# Fitting a helix to an MmcQ/YjbR surface

How does a small helical protein grip a surface that mixes greasy side chains, exposed aromatic rings and charges? Burying nonpolar groups pays only if the shapes fit, and polar groups that give up water need new partners. Our target is an MmcQ/YjbR family DNA-binding protein from Terriglobus, and our binder is a 93-residue minibinder.

Target sequence: MANASAHLLDTVRAALLELPRVAETMQWGSNLVFWTMDKAVGGKMFALIDLDAVERPVLAFAAGPQRASHLLEIDGIRPAPYLARAHWVACDSWQALPLSQLLLELRAAYEYVGSRMPARVQRVYELPTKEYRALVRESRAALPTGRKR

Starting binder: DDDDFDDLDDDDDEDTYNLVLYFLHNKVARAKASGGGDYEAVERAIRRFIRFVRRRLRENRGSNSSESRKKRRRLKIVYKILLDLLAELIEIR

This is the structural model for those sequences.
Amino acid sequence: MANASAHLLDTVRAALLELPRVAETMQWGSNLVFWTMDKAVGGKMFALIDLDAVERPVLAFAAGPQRASHLLEIDGIRPAPYLARAHWVACDSWQALPLSQLLLELRAAYEYVGSRMPARVQRVYELPTKEYRALVRESRAALPTGRKR
Amino acid sequence: DDDDFDDLDDDDDEDTYNLVLYFLHNKVARAKASGGGDYEAVERAIRRFIRFVRRRLRENRGSNSSESRKKRRRLKIVYKILLDLLAELIEIR
Repeated sequence: MANASAHLLDTVRAALLELPRVAETMQWGSNLVFWTMDKAVGGKMFALIDLDAVERPVLAFAAGPQRASHLLEIDGIRPAPYLARAHWVACDSWQALPLSQLLLELRAAYEYVGSRMPARVQRVYELPTKEYRALVRESRAALPTGRKR
Repeated sequence: DDDDFDDLDDDDDEDTYNLVLYFLHNKVARAKASGGGDYEAVERAIRRFIRFVRRRLRENRGSNSSESRKKRRRLKIVYKILLDLLAELIEIR
């Protein structure tokens, strides 16, 4: 039981990291957040995994308004609290959807969020990888220190 | 007793605060389902984020920029939600 869920988690994480430019951050302890690209260049969150969850919810993603309406009819899928304005849903278990359907929905969430980024951010996908990495470094170096000013 | 939120990005992105609220909401819901077994840990997590939010409000007190006013409004909303979560947790004793 626990080993099966760990395998599904690893499979889902690997699939997300195969999507173009996807960035993964660890937030507030053991919470994995997945971004369409690096935040410093305008990337947006589209999925998150709570690594500490023994039970529901284990996963949430930005389904978008059309797919969210369908998904919310499925047992074990519900609106993600505080993230519902962005049409996020939460899965109570790794088995809430068949794996192939879950992976399809996660790719759809990536594409939905990506399509809603400003056009100039979307054009970042056109950069060759070396130029993208340079842009990320420049953007991170330009970030304000913030707190003292 | 470490502050889980000390490494919180000082980003005024609404999604960042909503993500934390999502995780705290889930911790409270799980404590309710278990009959309060996790109560103390969840209470500590909520109180830590309250302390972080109050610190950010103090750090923004002297600024009148449009950005600072927007950040203060968001922080006050988050603070009210955190107080509600704490009250909800106390009710399940």

Every structure here is predicted, and every binding outcome is inferred from those structures without any measurement.

The binder's second helix lies across the target's strands, between the loops bearing target W28 and Y82. Each step mutates the reference, the best design so far. Residues belong to the binder unless marked as the target's.

## 1. D10E/Y22F

Q: D10 has no steady contact, while Y22 packs against target L48, A60, A80, P81 and L83. Is D10E/Y22F predicted to be affinity-enhancing, affinity-reducing or neutral?

A: Neutral, so the reference stays. E10 finds no partner. F22 trades target L48 for P57 and A90, suggesting that the ring can serve this nonpolar patch without its hydroxyl.

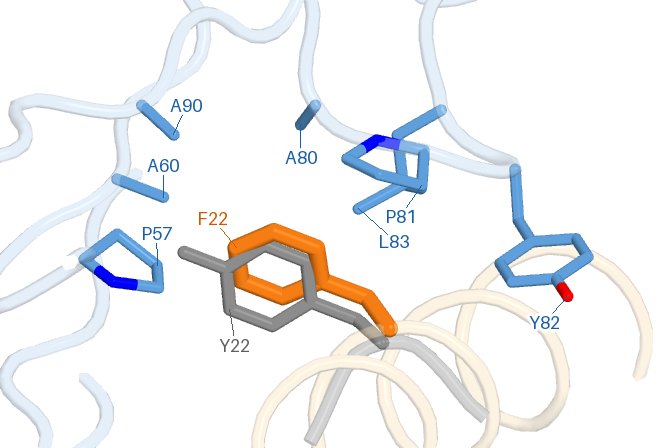
Y22F beside target P57, A60, A80, P81, Y82, L83 and A90, with the old side chain gray, the new one orange and target residues blue. Here and below, any dashes link polar atoms that lie close in one sampled model; a bond that most other predictions lack is treated as absent in the text.

## 2. D13R/L21N

Q: Loop residue D13 has no regular partner, and L21 rests on target Y82. Does D13R/L21N leave predicted binding intact?

A: No, it impairs it severely. The complex cannot be placed with confidence, so we have no new contacts to read. Polar asparagine may suit the tyrosine ring poorly, but the charge reversal could also be responsible.

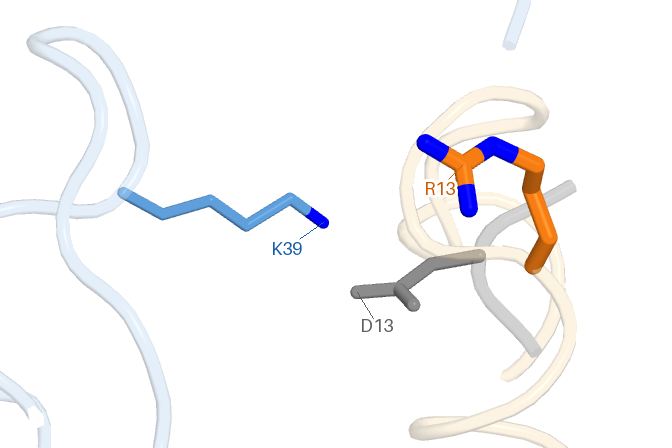
D13R with target K39.

## 3. L21F/Y22M

Q: L21 touches target Y82, and Y22 covers the nonpolar patch around target A60. Does L21F/Y22M make the modelled binder stickier?

A: No, less sticky. F21 still meets target Y82, but M22 lacks the contact with target A80, and F23 leaves target L48. A flexible chain may fill the patch less well than a ring, though F21 could share the blame.

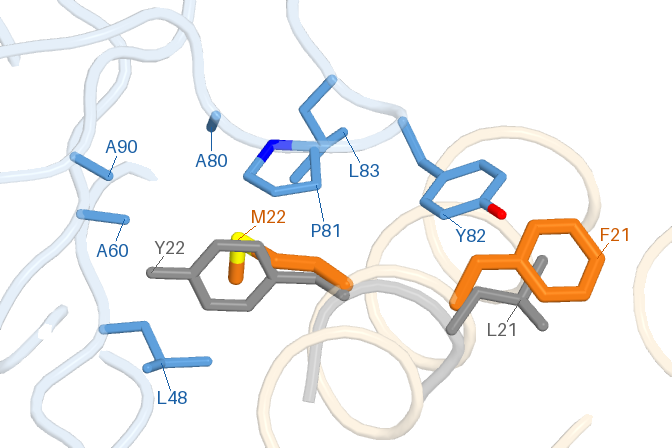
Y22M and L21F with target L48, A60, A80, P81, Y82, L83 and A90.

## 4. N26L/I81M

Q: N26 lies against target P57, and I81 reaches target Y82 from the fourth helix. Is N26L/I81M a predicted upgrade?

A: No, a downgrade. L26 and M81 keep the same partners, so the contacts leave this loss unexplained.

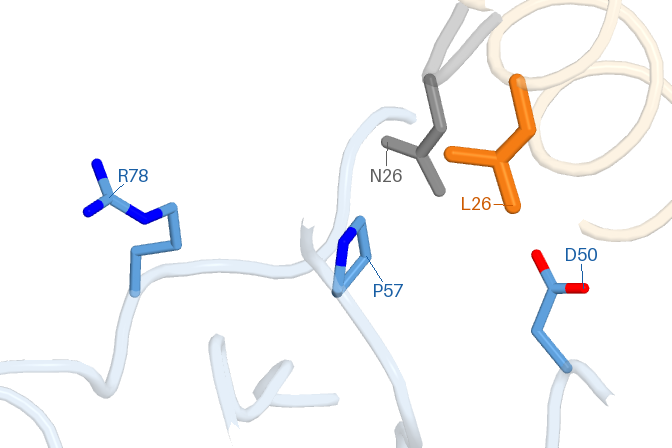
N26L with target D50, P57 and R78.

## 5. T16V/I81Y

Q: T16, on the second helix, holds no steady contact, while I81 touches target Y82. How should we classify the predicted effect of T16V/I81Y on affinity?

A: Neutral. V16 packs on target M45, Y81 stays against target Y82, and D7 gains a backbone hydrogen bond to target K39. Extra contacts need not bring an advantage.

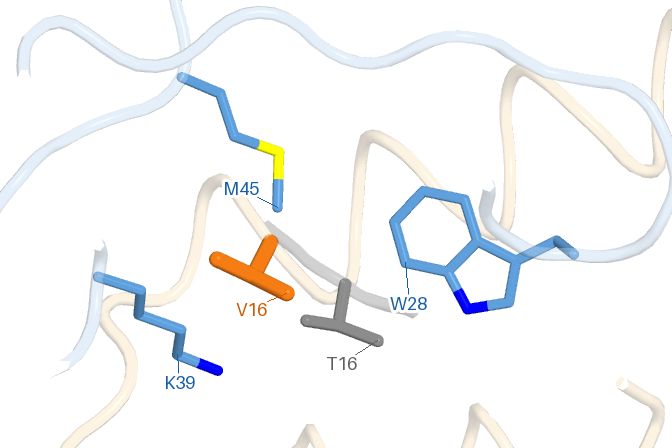
T16V with target W28, K39 and M45.

## 6. D11N/E14Q

Q: Loop residue D11 has no steady partner, and E14 only grazes target R85. Does predicted binding survive D11N/E14Q?

A: Yes, essentially untouched. Neither amide settles on the target, so these charges probably contribute little in this design.

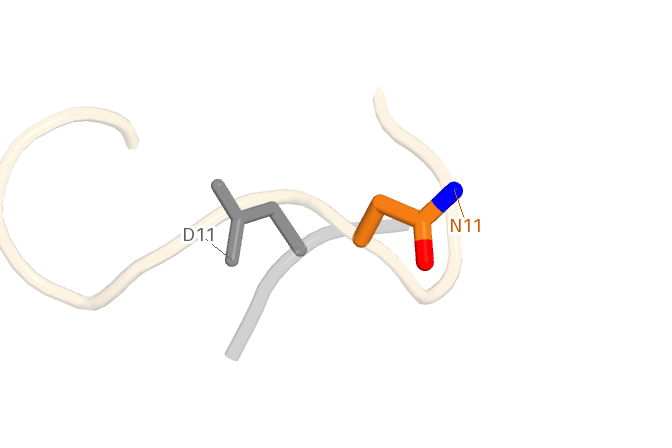
D11N, with the old binder laid onto the new pose and no target residue near enough to draw.

## 7. F23Y/R30Y

Q: F23 packs on target N31 and L48, and R30 forms a salt bridge with target D50. Should we expect F23Y/R30Y to be stickier?

A: No, about equally sticky. Y23 leaves target L48, packs on target W28 and N31, and hydrogen-bonds to that tryptophan's backbone. Y30 meets target V54, while K27 takes over the bridge to target D50, perhaps compensating. We still have our starting reference.

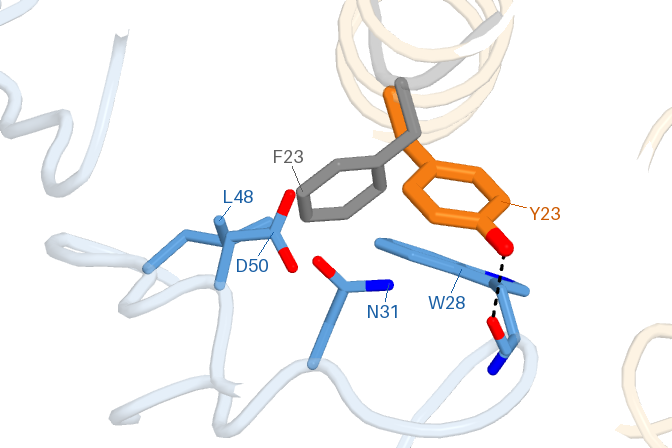
F23Y with target W28, N31, L48 and D50.

## 8. D9E/A33R

Q: Neither D9 in the first helix nor A33 in the second has a steady contact. Is D9E/A33R an upgrade in the predictions?

A: Yes, an upgrade, and it becomes the reference. R33 forms a salt bridge with target E55 and hydrogen-bonds to the backbone of target R56, packing on both despite the latter's like charge. R30 also packs on target E55, while E9 merely brushes target K39. Arginine's reach probably explains the gain, although neither mutation is tried alone.

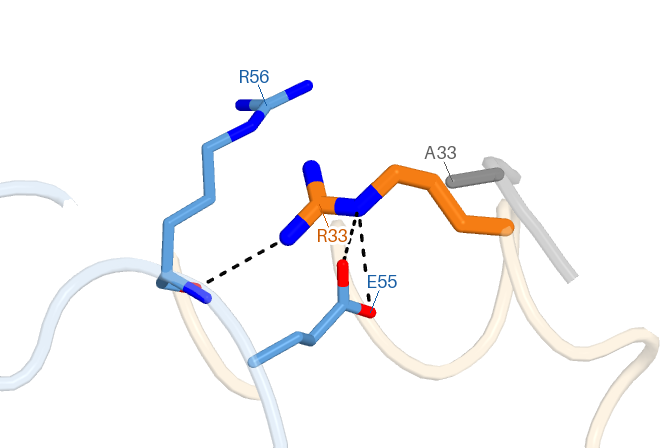
A33R with target E55 and R56.

## 9. Y22F/L85M

Q: Y22 covers its patch, now including target A90, and L85 in the fourth helix skims target Y82. Does Y22F/L85M enhance predicted affinity, reduce it or leave it neutral?

A: It is neutral. F22 again exchanges target L48 for P57, and M85 packs on target Y82. The hydroxyl still looks dispensable, and the added packing brings no evident reward.

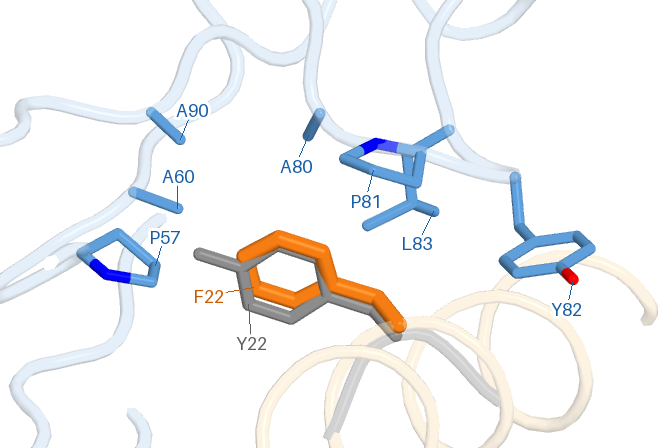
Y22F with target P57, A60, A80, P81, Y82, L83 and A90.

## 10. D10Q/L19A

Q: D10 has no steady partner, while L19 sits against target W28, M45, L83 and W88. Does D10Q/L19A preserve predicted binding?

A: Yes, and it improves it greatly, giving us a new reference. A19 touches target W28, M45 and L48. F23 gains target I49 and D50, and K27 forms a salt bridge with that aspartate. Q10 only brushes target L143, P144 and G146. The smaller alanine may let the helix seat better, though removing the charge at position 10 could also help.

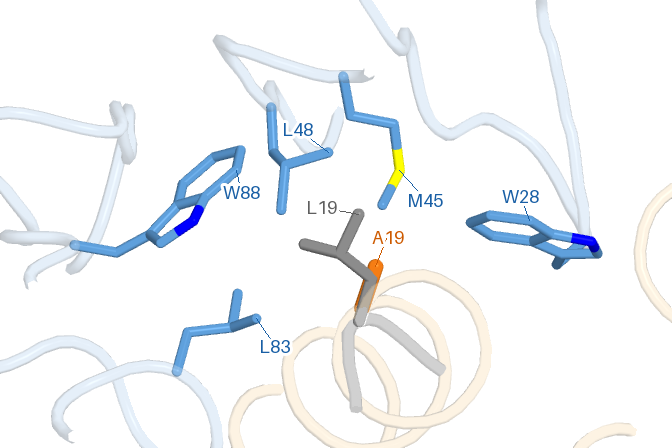
L19A with target W28, M45, L48, L83 and W88.

## 11. D6K/Y17L

Q: D6 in the first helix and Y17 in the second both lack steady contacts. Does D6K/Y17L make the binder stickier in the model?

A: No, about as sticky as before. Neither replacement engages the target. Elsewhere, D4 and L8 gain contacts at target W28, while D7 loses its hydrogen bond to target Q27 and N18 its packing on target Y82. These shifts may cancel.

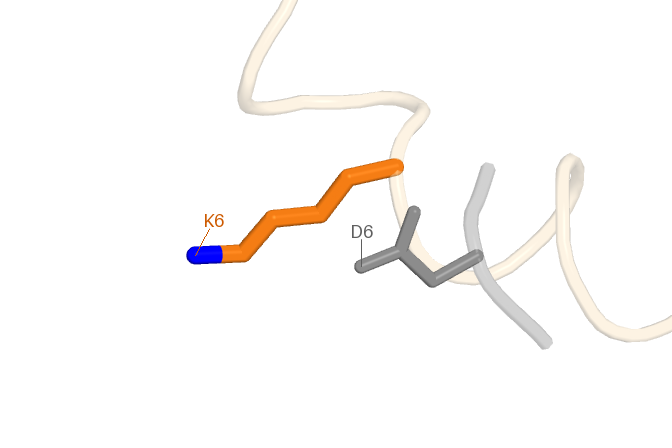
D6K, with the old binder overlaid on the new pose and no target residue close enough to show.

## 12. L21Y/F23K

Q: L21 leans on target Y82, and F23 spans target W28, N31, L48, I49 and D50. Is L21Y/F23K a computed upgrade?

A: No, a steep downgrade. Y21 keeps its partner. K23 hydrogen-bonds to the backbone of target W28 but abandons target L48, I49 and D50, and K27 loses its salt bridge. Tyrosine made a similar hydrogen bond in step 7 without evident harm, so exchanging a ring for a charge is the likelier problem, though Y21 may contribute.

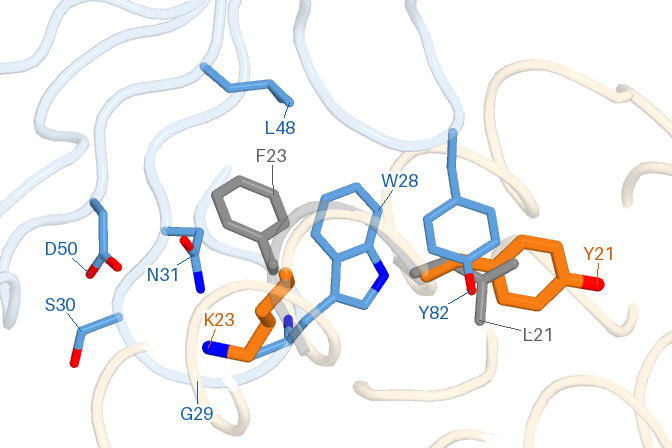
F23K and L21Y with target W28, G29, S30, N31, L48, D50 and Y82.

## 13. E9A/K27N

Q: E9 grazes target G146 and R147, while K27 hydrogen-bonds to target N31 and pairs with target D50. Which predicted affinity class fits E9A/K27N?

A: Neutral. A9 has no steady contact, and N27 scarcely reaches target D50. R30 still bridges to that aspartate, which may make the lysine expendable.

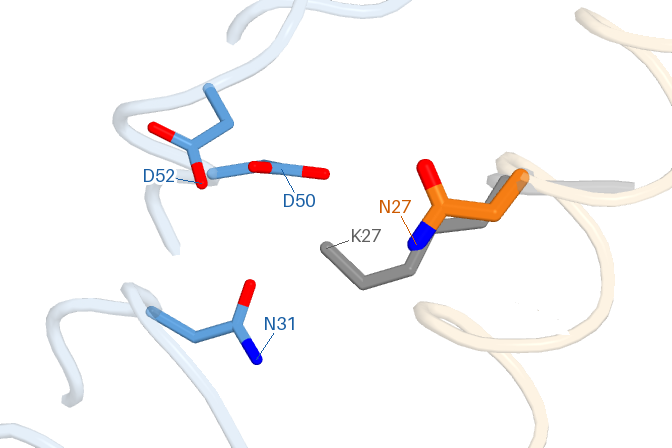
K27N with target N31, D50 and D52.

## 14. R30I/R33Y

Q: R30 and R33 form salt bridges with target D50 and E55 respectively, and both hydrogen-bond to the target's backbone around R56. Is modelled binding intact after R30I/R33Y?

A: No, it is impaired. I30 packs on target D52 and A53, and Y33 finds no lasting partner. Losing the arginines' polar network probably costs more than this packing repays. Step 7 tolerated replacing R30, so losing R33, or both together, may be what matters.

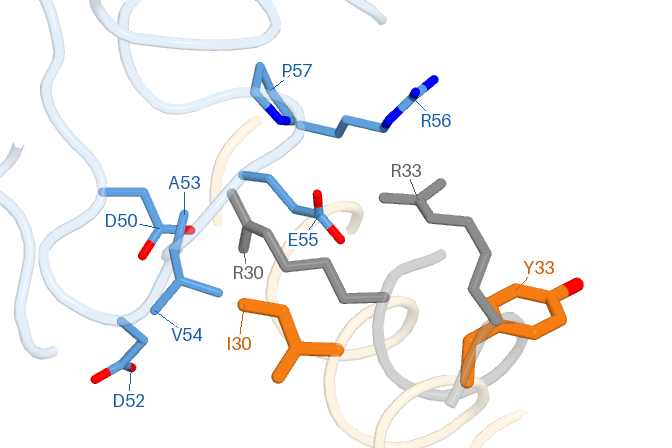
R30I and R33Y with target D50, D52, A53, V54, E55, R56 and P57.

## 15. N18R/Y22E

Q: N18 packs on target Y82 and L83 and hydrogen-bonds to that tyrosine's backbone, while Y22 fills the nonpolar patch. Is N18R/Y22E predicted to be stickier?

A: No, far less sticky. R18 hardly reaches either partner. E22 hydrogen-bonds to the backbone of target Y82 but loses target L48, P57 and A60, and both A19 and F23 leave target L48. A carboxylate probably suits this greasy surface badly, and losing the asparagine's fit may add to the cost.

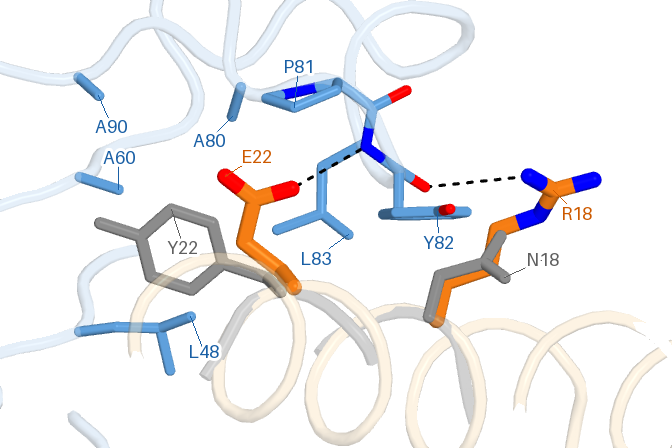
Y22E and N18R with target L48, A60, A80, P81, Y82, L83 and A90.

## 16. T16Q/Y22F

Q: T16 now touches target W28, and Y22 sits on its usual patch. Do the predictions make T16Q/Y22F an upgrade?

A: No, more of a sidegrade. Q16 adds target W35 and M45, and F22 keeps all the tyrosine's partners. R30 loses its hydrogen bonds to the backbone of target R56 and P57, possibly offsetting the added packing.

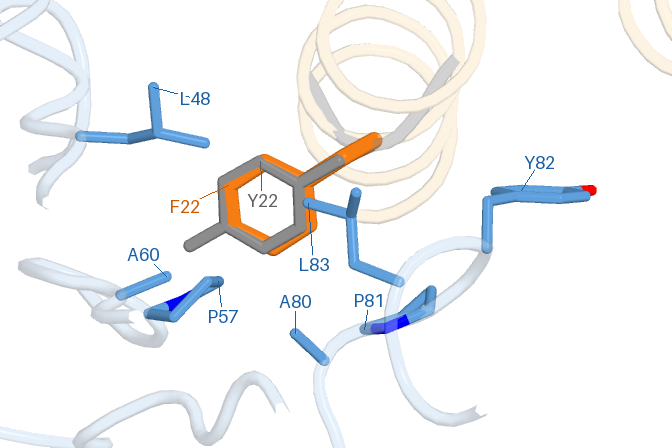
Y22F with target L48, P57, A60, A80, P81, Y82 and L83.

## What the target asks of a binder

The best design comes from step 10 and carries D9E/D10Q/L19A/A33R. Its interface is confidently modelled, and it is predicted to bind far better than the start.

Final binder: DDDDFDDLEQDDDEDTYNAVLYFLHNKVARAKRSGGGDYEAVERAIRRFIRFVRRRLRENRGSNSSESRKKRRRLKIVYKILLDLLAELIEIR

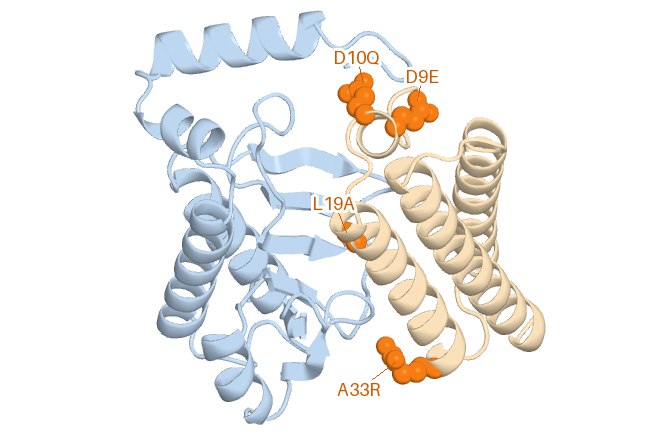
The final complex, with the target pale blue, the binder pale orange and side chains that differ from the start as orange spheres.

The predictions favor an aromatic core on the second helix: tyrosine or phenylalanine at 22 over target A60, A80, P81 and L83, and a ring at 23 beside target W28 and N31. They favor small alanine at 19, together with glutamine at 10. Around target Y82, they support keeping N18 and L21, although no mutation at either is tried alone.

At the polar edge, they favor arginine at 33 for target E55 and the adjoining backbone, with a positive partner for target D50 at 27 or 30. Positions 6, 11, 14, 16 and 17 appear more forgiving.

The predictions argue against charges at 22 or 23, against removing both arginines together, and against assuming that more bulk or more contacts will strengthen predicted binding.